# Notebook: an antibody Fv against citrate lyase subunit gamma

## The starting pose

The target is citrate lyase subunit gamma from an unclassified Oceanispirochaeta; the sequence may be one domain of it. The binder is an antibody Fv, a heavy-chain and a light-chain variable domain. Nothing here is measured in a lab: the structures are predicted, and each effect is called from a prediction model's own score for the interface.

Target: MQRSSDLETSAGSTGKSDVLVTVQRIKGDLKIELKSTLKNLYSESQKLIIKDTVNKLKEDHLLISVEDNQALDFVLKARLKAAVSALQRTEESS

Starting binder: VH: QVQLVQSGAEVKKPGASVKVSCKASGYNFNRFFMHWVRQAPGQRLEWMGDILVGRNDIGYNQKFKGRVTITRDTSASTAYMELSSLRSEDTAVYYCARERRRAFASWGQGTLVTVSS VL: DIVMTQSPLSLPVTPGEPASISCRSRQSLLNSLGNNRLAWYLQKPGQSPQLLIYKASNRASGVPDRFSGSGSGTDFTLKISRVEAEDVGVYYCFQSLEEPYTFGGGTKLEIK

Residues are numbered sequentially along each chain.

In the starting pose, heavy-chain CDR-H1 lies along the target's Asp6-Leu7 and Leu87-Glu92 stretches. Heavy-chain Arg31 reaches the backbone of target Ser5, Asp6 and Ala86, while Phe33 packs against target Ile26, Lys27 and His61. In CDR-H2, heavy-chain Asp50 forms a salt bridge with target Lys27. CDR-H3 sits over target Lys58 and His61. Light-chain CDR-L1 covers the other side, where Leu33 packs on target Leu30, Lys51, Asn55 and Asp60, and Arg37 pairs with the acidic Asp29 and Asp60.

Each variant below is built on the running best, and replaces it only if it is predicted to be better.

## Heavy-chain CDR-H1 and the loops around it

The binding call for heavy-chain Tyr27Asn against the target is a predicted gain, and the mutation is carried forward. Tyr27, at the start of CDR-H1, only grazes target Thr90, Glu91 and Glu92. Asn27 hydrogen-bonds to target Ser94 instead. A small polar side chain plausibly suits this polar edge better in this context.

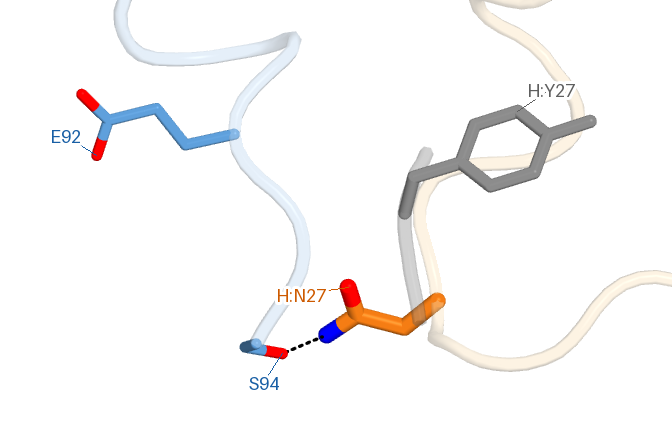
Heavy-chain Tyr27Asn near target Glu92 and Ser94, with the old side chain gray, the new one orange, the target's residues blue, and the old binder laid onto the new pose. These views use one predicted model apiece and draw its polar contacts as dashes; the text follows the consensus of the predictions, so the two can differ.

Heavy-chain Phe33His/Asp57Glu with light-chain Asn31Gly/Asn35Tyr: probably a much worse binder, so the running best stays. In CDR-H1, His33 keeps packing on target Lys27 but loses Arg25, Ile26 and His61. In CDR-L1, Gly31 drops a hydrogen bond to target Asp29, and Tyr35 drops one to Asn55. Glu57, in CDR-H2, still packs on Lys27. Lost packing and lost polar contacts probably both contribute, but the mutations cannot be separated.

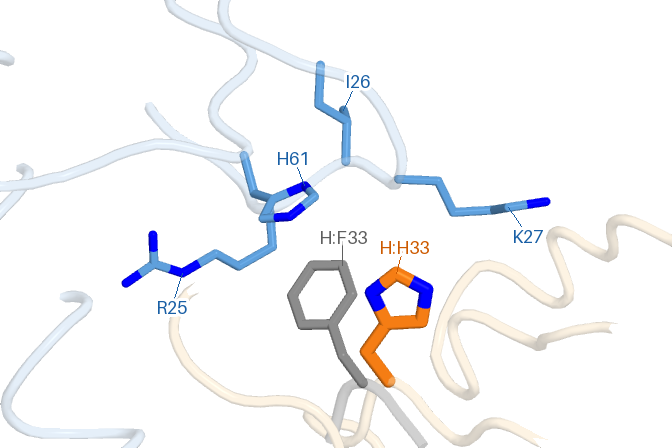
Heavy-chain Phe33His near target Arg25, Ile26, Lys27 and His61.

According to the prediction, the heavy-chain Asn28Arg/Gly59Lys/Arg101Asp/Arg102Asn variant binds the target far worse than the running best, and it is set aside. In CDR-H3, Arg102 gives up salt bridges with target Asp29 and Asp60 for one hydrogen bond to Asp60, and Arg101 gives up a salt bridge with Glu59. In CDR-H2, Lys59 now packs on target Lys27, like charge against like. In CDR-H1, Arg28 trades hydrogen bonds to the backbone of Glu91 and Glu92 for packing on Glu92. The whole pose shifts, so no single mutation can be blamed, though poorer charge pairing is a likely factor.

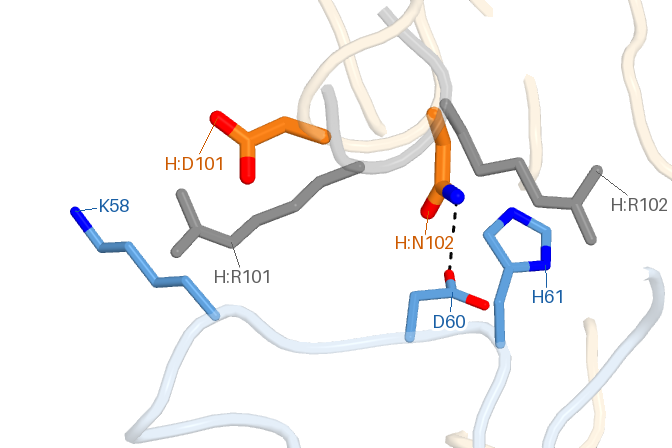
Heavy-chain Arg101Asp/Arg102Asn near target Lys58, Asp60 and His61, with the old binder laid onto the new pose.

Entry: heavy-chain Arg31Phe, binder against the target, no predicted change from the running best, which therefore stays. In CDR-H1, Arg31 hydrogen-bonds to the backbone of target Asp6 and packs on Thr90 and Glu91. Phe31 loses that hydrogen bond but keeps the packing and adds Leu7. The polar loss and the nonpolar gain may roughly cancel.

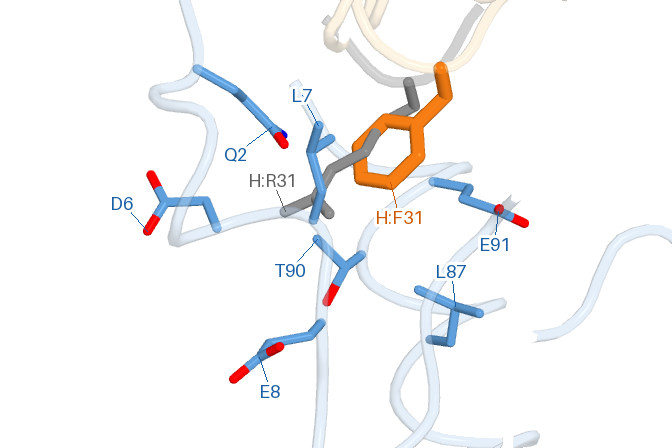
Heavy-chain Arg31Phe near target Gln2, Asp6, Leu7, Glu8, Leu87, Thr90 and Glu91.

As a result of heavy-chain Arg31Phe/Met34Ile/Arg102Tyr with light-chain Ser32Asp, predicted affinity increases, and all four mutations are carried forward. Phe31 now packs on target Leu87 as well as Leu7, Thr90 and Glu91. In CDR-H3, Tyr102 replaces salt bridges to Asp29 and Asp60 with packing on Asp29, Asp60 and His61, plus hydrogen bonds to His61 and to the backbone of Lys27, Gly28 and Asp29. Heavy-chain Ile34 and light-chain Asp32 make no steady contact. Tyr102, both aromatic and polar, may account for much of the gain, but this variant does not isolate it.

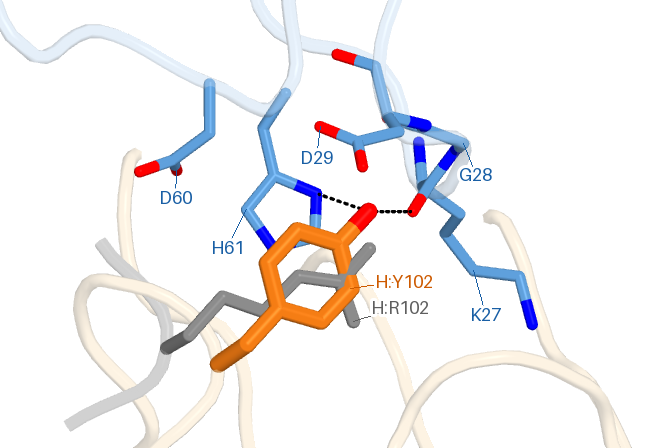
Heavy-chain Arg102Tyr near target Lys27, Gly28, Asp29, Asp60 and His61.

## Light-chain CDR-L1 and the heavy-chain face opposite

The binding call for heavy-chain Asp50Asn/Leu52Glu with light-chain Leu33Ala/Arg37Lys is a large predicted loss, so the running best is unchanged. Before the change, heavy-chain Asp50 pairs with target Lys27 and Leu52 packs on Arg25, Ile26 and Lys27. Light-chain Leu33 packs on Leu30 and Lys51, and Arg37 pairs with Asp29. Afterward the model settles on no reliable pose, so no new contacts can be read. Removing a charge and two nonpolar side chains together plausibly undoes the center of the interface.

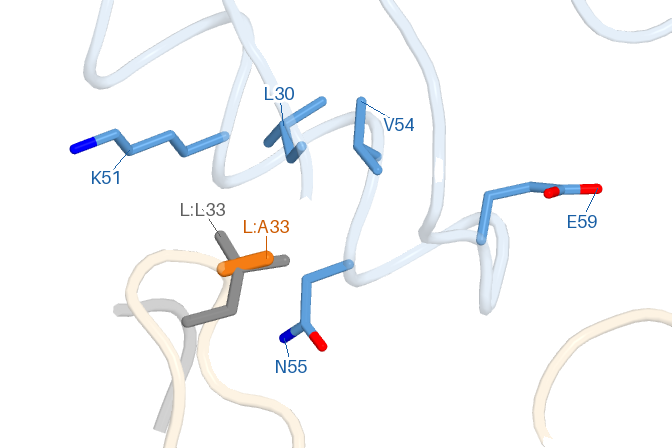
Light-chain Leu33Ala near target Leu30, Lys51, Val54, Asn55 and Glu59.

Heavy-chain Phe33Val/Tyr102Gln with light-chain Leu33Phe/Asn35Ile: probably a much worse binder, and not kept. Heavy-chain Val33 packs only on target Lys27, and Gln102 touches only Asp60, where Tyr102 reached from Lys27 to His61. Light-chain Phe33 still packs on Leu30 and Lys51 but loses its backbone hydrogen bond to Asn55, and Ile35 loses its own bond to Asn55. The smaller, nonaromatic Gln102 is a likely contributor among several.

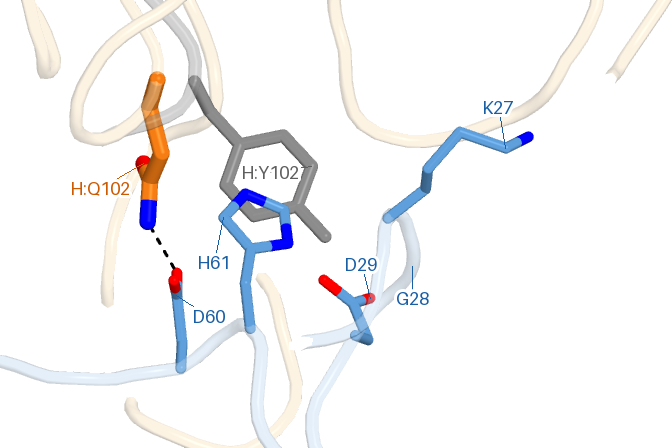
Heavy-chain Tyr102Gln near target Lys27, Gly28, Asp29, Asp60 and His61.

According to the prediction, the heavy-chain Asn27Tyr variant binds the target worse than the running best, and Asn27 stays. This reverses the first mutation. Asn27 packs on target Ser94; Tyr27 barely meets it, and Tyr102 also loses a hydrogen bond to the backbone of Lys27. In this context the larger ring seems to find no useful partner.

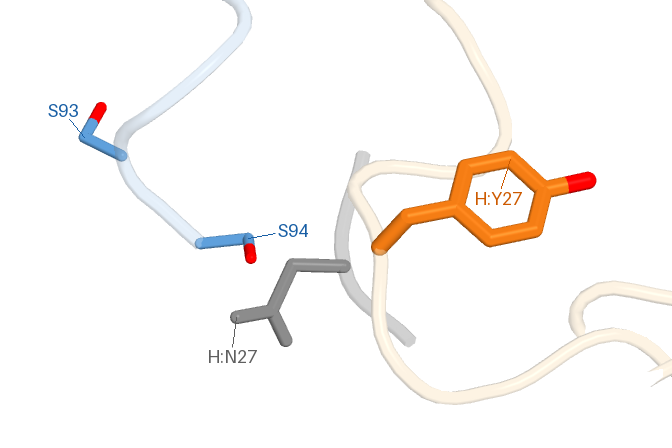
Heavy-chain Asn27Tyr near target Ser93 and Ser94.

Entry: heavy-chain Ile58Trp, binder against the target, no predicted change from the running best, so Ile58 stays. This CDR-H2 residue sits at the margin, and both side chains only brush target Lys27. Extra aromatic surface probably matters little where there is so little to cover.

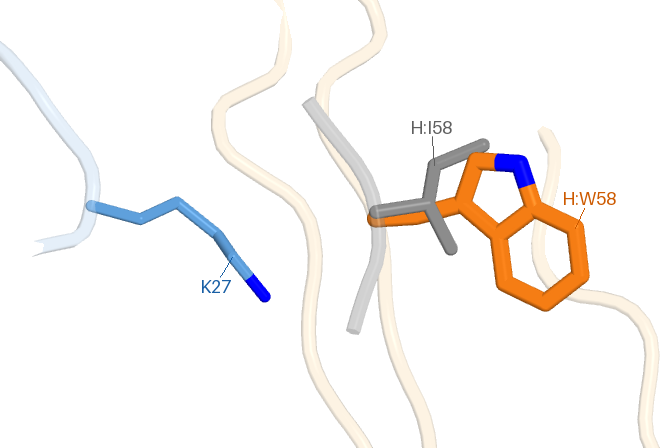
Heavy-chain Ile58Trp near target Lys27.

As a result of heavy-chain Asn27Tyr/Asn30Leu/Phe33Ile/Arg101His, predicted affinity increases, and the set is carried forward. Within CDR-H1, Leu30 packs on target Gln2 and Leu7, where Asn30 hardly touched Leu7. Ile33 keeps only Lys27 of Phe33's packing. In CDR-H3, His101 gains a hydrogen bond to Asp60. Tyr27 still makes only light contact, although it lost ground when tried alone. Nonpolar Leu30 against Leu7 is a plausible source of the gain, but the four mutations come as a package.

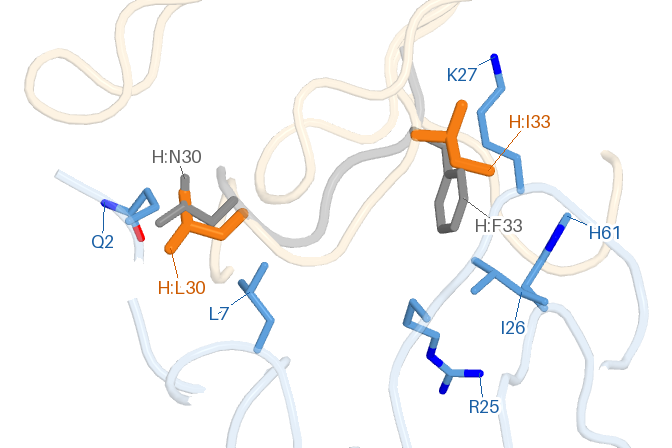
Heavy-chain Asn30Leu/Phe33Ile near target Gln2, Leu7, Arg25, Ile26, Lys27 and His61.

## Heavy-chain CDR-H2 over target Lys27

The binding call for heavy-chain Leu52Phe against the target is a predicted loss, and Leu52 stays. Phe52 packs on the same target residues as Leu52: Arg25, Ile26 and Lys27. Elsewhere, however, Asn28 loses its contacts with Thr90 and Glu91. The bulkier ring may disturb its surroundings while adding nothing locally.

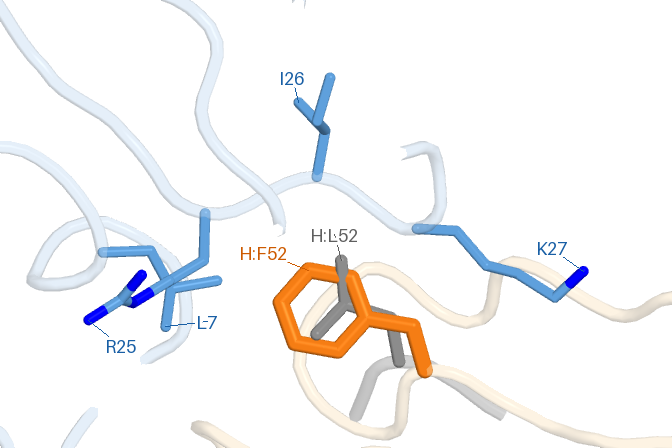
Heavy-chain Leu52Phe near target Leu7, Arg25, Ile26 and Lys27.

Heavy-chain Asp50Ser: probably a worse binder, so Asp50 remains. Asp50 holds target Lys27 through a salt bridge, and Ser50 offers only a hydrogen bond. As the sole mutation, it suggests that a negative charge is worth having opposite this lysine.

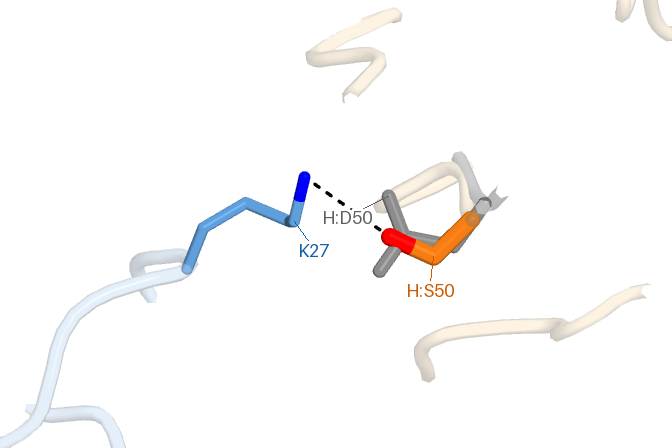
Heavy-chain Asp50Ser near target Lys27.

## Heavy-chain CDR-H3 at target Asp60, and the CDR-H1 tip

According to the prediction, the heavy-chain Phe31Leu/His101Asp/Tyr102Leu variant with light-chain Arg37Lys binds the target worse than the running best, which stays. Leu31 loses target Leu87, and Leu102 loses Asp29. Asp101 sits near Asp60, replacing a hydrogen bond with like charges. Light-chain Lys37 keeps the salt bridge to Asp29. The repulsion at Asp60 is a likely cost, though not an isolated one.

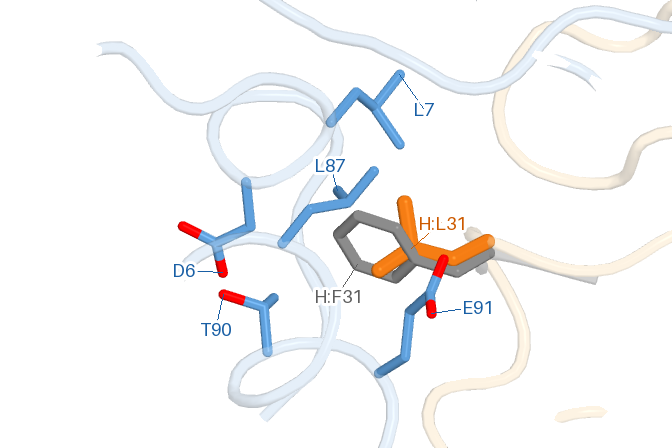
Heavy-chain Phe31Leu near target Asp6, Leu7, Leu87, Thr90 and Glu91.

Entry: heavy-chain Tyr102Arg, binder against the target, a predicted regression from the running best, so Tyr102 stays. Arg102 looks well placed, with a salt bridge to target Asp29, packing on Asp60 and His61, and a hydrogen bond to His61. Yet His101 loses its hydrogen bond to Asp60. The local contacts do not fully explain the drop.

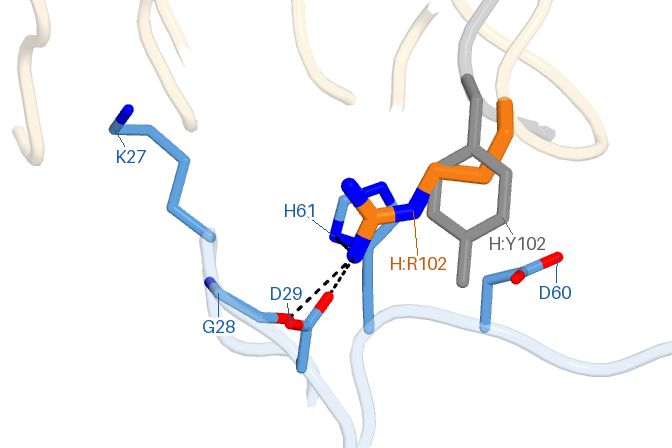
Heavy-chain Tyr102Arg near target Lys27, Gly28, Asp29, Asp60 and His61.

As a result of heavy-chain Phe31Arg, predicted affinity decreases, and Phe31 is retained. Arg31 gains hydrogen bonds to target Thr90 and to the backbone of Asp6 and Leu7, but it no longer packs on Leu87. Near these leucines, a nonpolar ring may now be worth more than the added polar contacts.

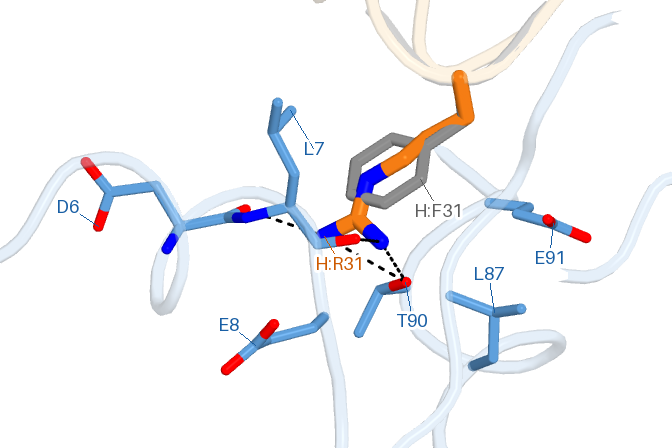
Heavy-chain Phe31Arg near target Asp6, Leu7, Glu8, Leu87, Thr90 and Glu91.

The binding call for heavy-chain Tyr27Asn/Gly54Met/Arg55Ser with light-chain Arg37Leu is a large predicted loss, and none of it is kept. In CDR-H2, Met54 gains packing on target Asp6 and Leu7, but Ser55 loses Arg55's hydrogen bond to Gln24. Light-chain Leu37 loses the salt bridge to Asp29, and heavy-chain Asn28 lets go of Thr90 and Glu91. Losing a positive charge beside Asp29 probably hurts, but its share is unknown.

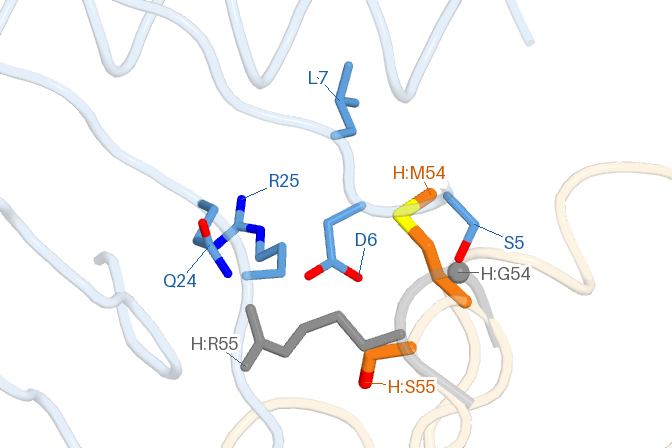
Heavy-chain Gly54Met/Arg55Ser near target Ser5, Asp6, Leu7, Gln24 and Arg25.

Heavy-chain His101Arg: probably a worse binder, so His101 stays. His101 hydrogen-bonds to target Asp60, while Arg101 merely grazes it. Charge alone would favor arginine here, so the lost hydrogen bond is the more likely reason.

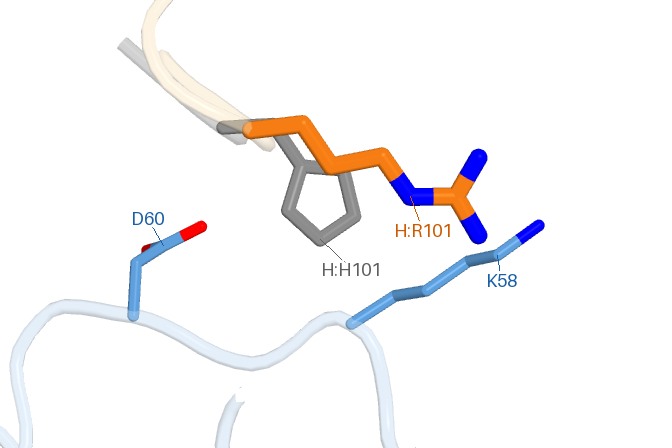
Heavy-chain His101Arg near target Lys58 and Asp60.

According to the prediction, the heavy-chain Phe31Arg/Arg55Asn/Tyr102Arg variant with light-chain Arg37Leu binds the target worse than the running best, and it is not adopted. Arg31 loses packing on Leu7 and Leu87, and Asn55 swaps a hydrogen bond to Gln24 for packing on Leu7. Arg102 pairs with Asp29 and Asp60, but light-chain Leu37 gives up its own pairing with Asp29. The new salt bridges seem not to repay the combined losses.

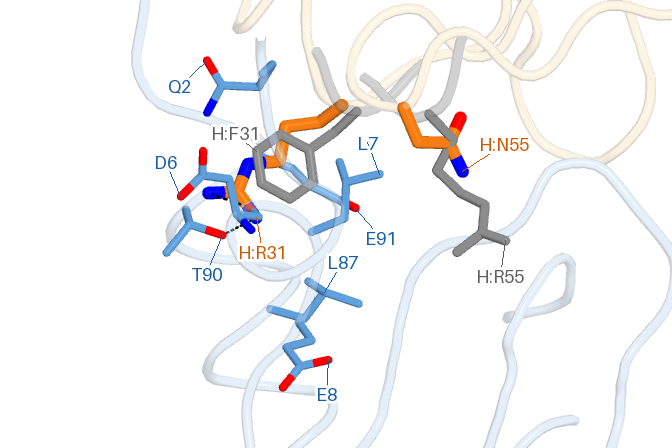
Heavy-chain Phe31Arg/Arg55Asn near target Gln2, Asp6, Leu7, Glu8, Leu87, Thr90 and Glu91.

The overall best is therefore the variant that brought in Tyr27, Leu30, Ile33 and His101 on the heavy chain. It also carries heavy-chain Phe31, Ile34 and Tyr102 and light-chain Asp32, and is predicted to be far better than the starting design.

Final binder: VH: QVQLVQSGAEVKKPGASVKVSCKASGYNFLFFIIHWVRQAPGQRLEWMGDILVGRNDIGYNQKFKGRVTITRDTSASTAYMELSSLRSEDTAVYYCARERHYAFASWGQGTLVTVSS VL: DIVMTQSPLSLPVTPGEPASISCRSRQSLLNDLGNNRLAWYLQKPGQSPQLLIYKASNRASGVPDRFSGSGSGTDFTLKISRVEAEDVGVYYCFQSLEEPYTFGGGTKLEIK

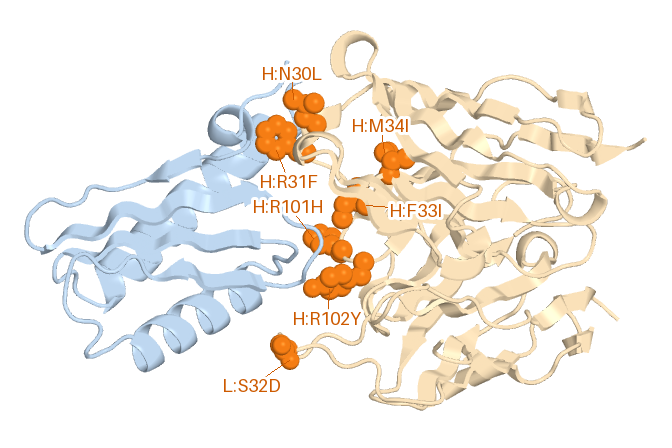
The whole final complex, with the target pale blue, the binder pale orange, and side chains that differ from the start shown as orange spheres.

## What this target wants from a binder

The predictions favor an acid at heavy-chain position 50, facing target Lys27: serine alone costs affinity there, and asparagine appears in a failed combination. They favor leucine at heavy-chain 52, since phenylalanine alone does worse.

At heavy-chain 102, beside target Asp29, Asp60 and His61, tyrosine is the best choice seen. Arginine alone is worse, and asparagine, glutamine and leucine all sit in losing combinations. At 101, histidine facing Asp60 beats arginine directly; aspartate there risks repulsion.

Along target Leu7 and Leu87, nonpolar side chains at heavy-chain 30 and 31 look useful. Phe31 is neutral when first tried, yet going back to arginine later costs affinity, so its value depends on its neighbors. So does position 27, where the better residue changes with context. Ile33 arrives only in a winning set, so its own effect is unknown.

On the light chain, Leu33 toward target Leu30 and Lys51, Asn35 toward Asn55, and Arg37 toward Asp29 look worth keeping. Every replacement tried there falls in a losing combination, so that advice is more tentative. The things to avoid are like charges near Lys27 or Asp60, and trading a fitted contact for mere bulk or charge.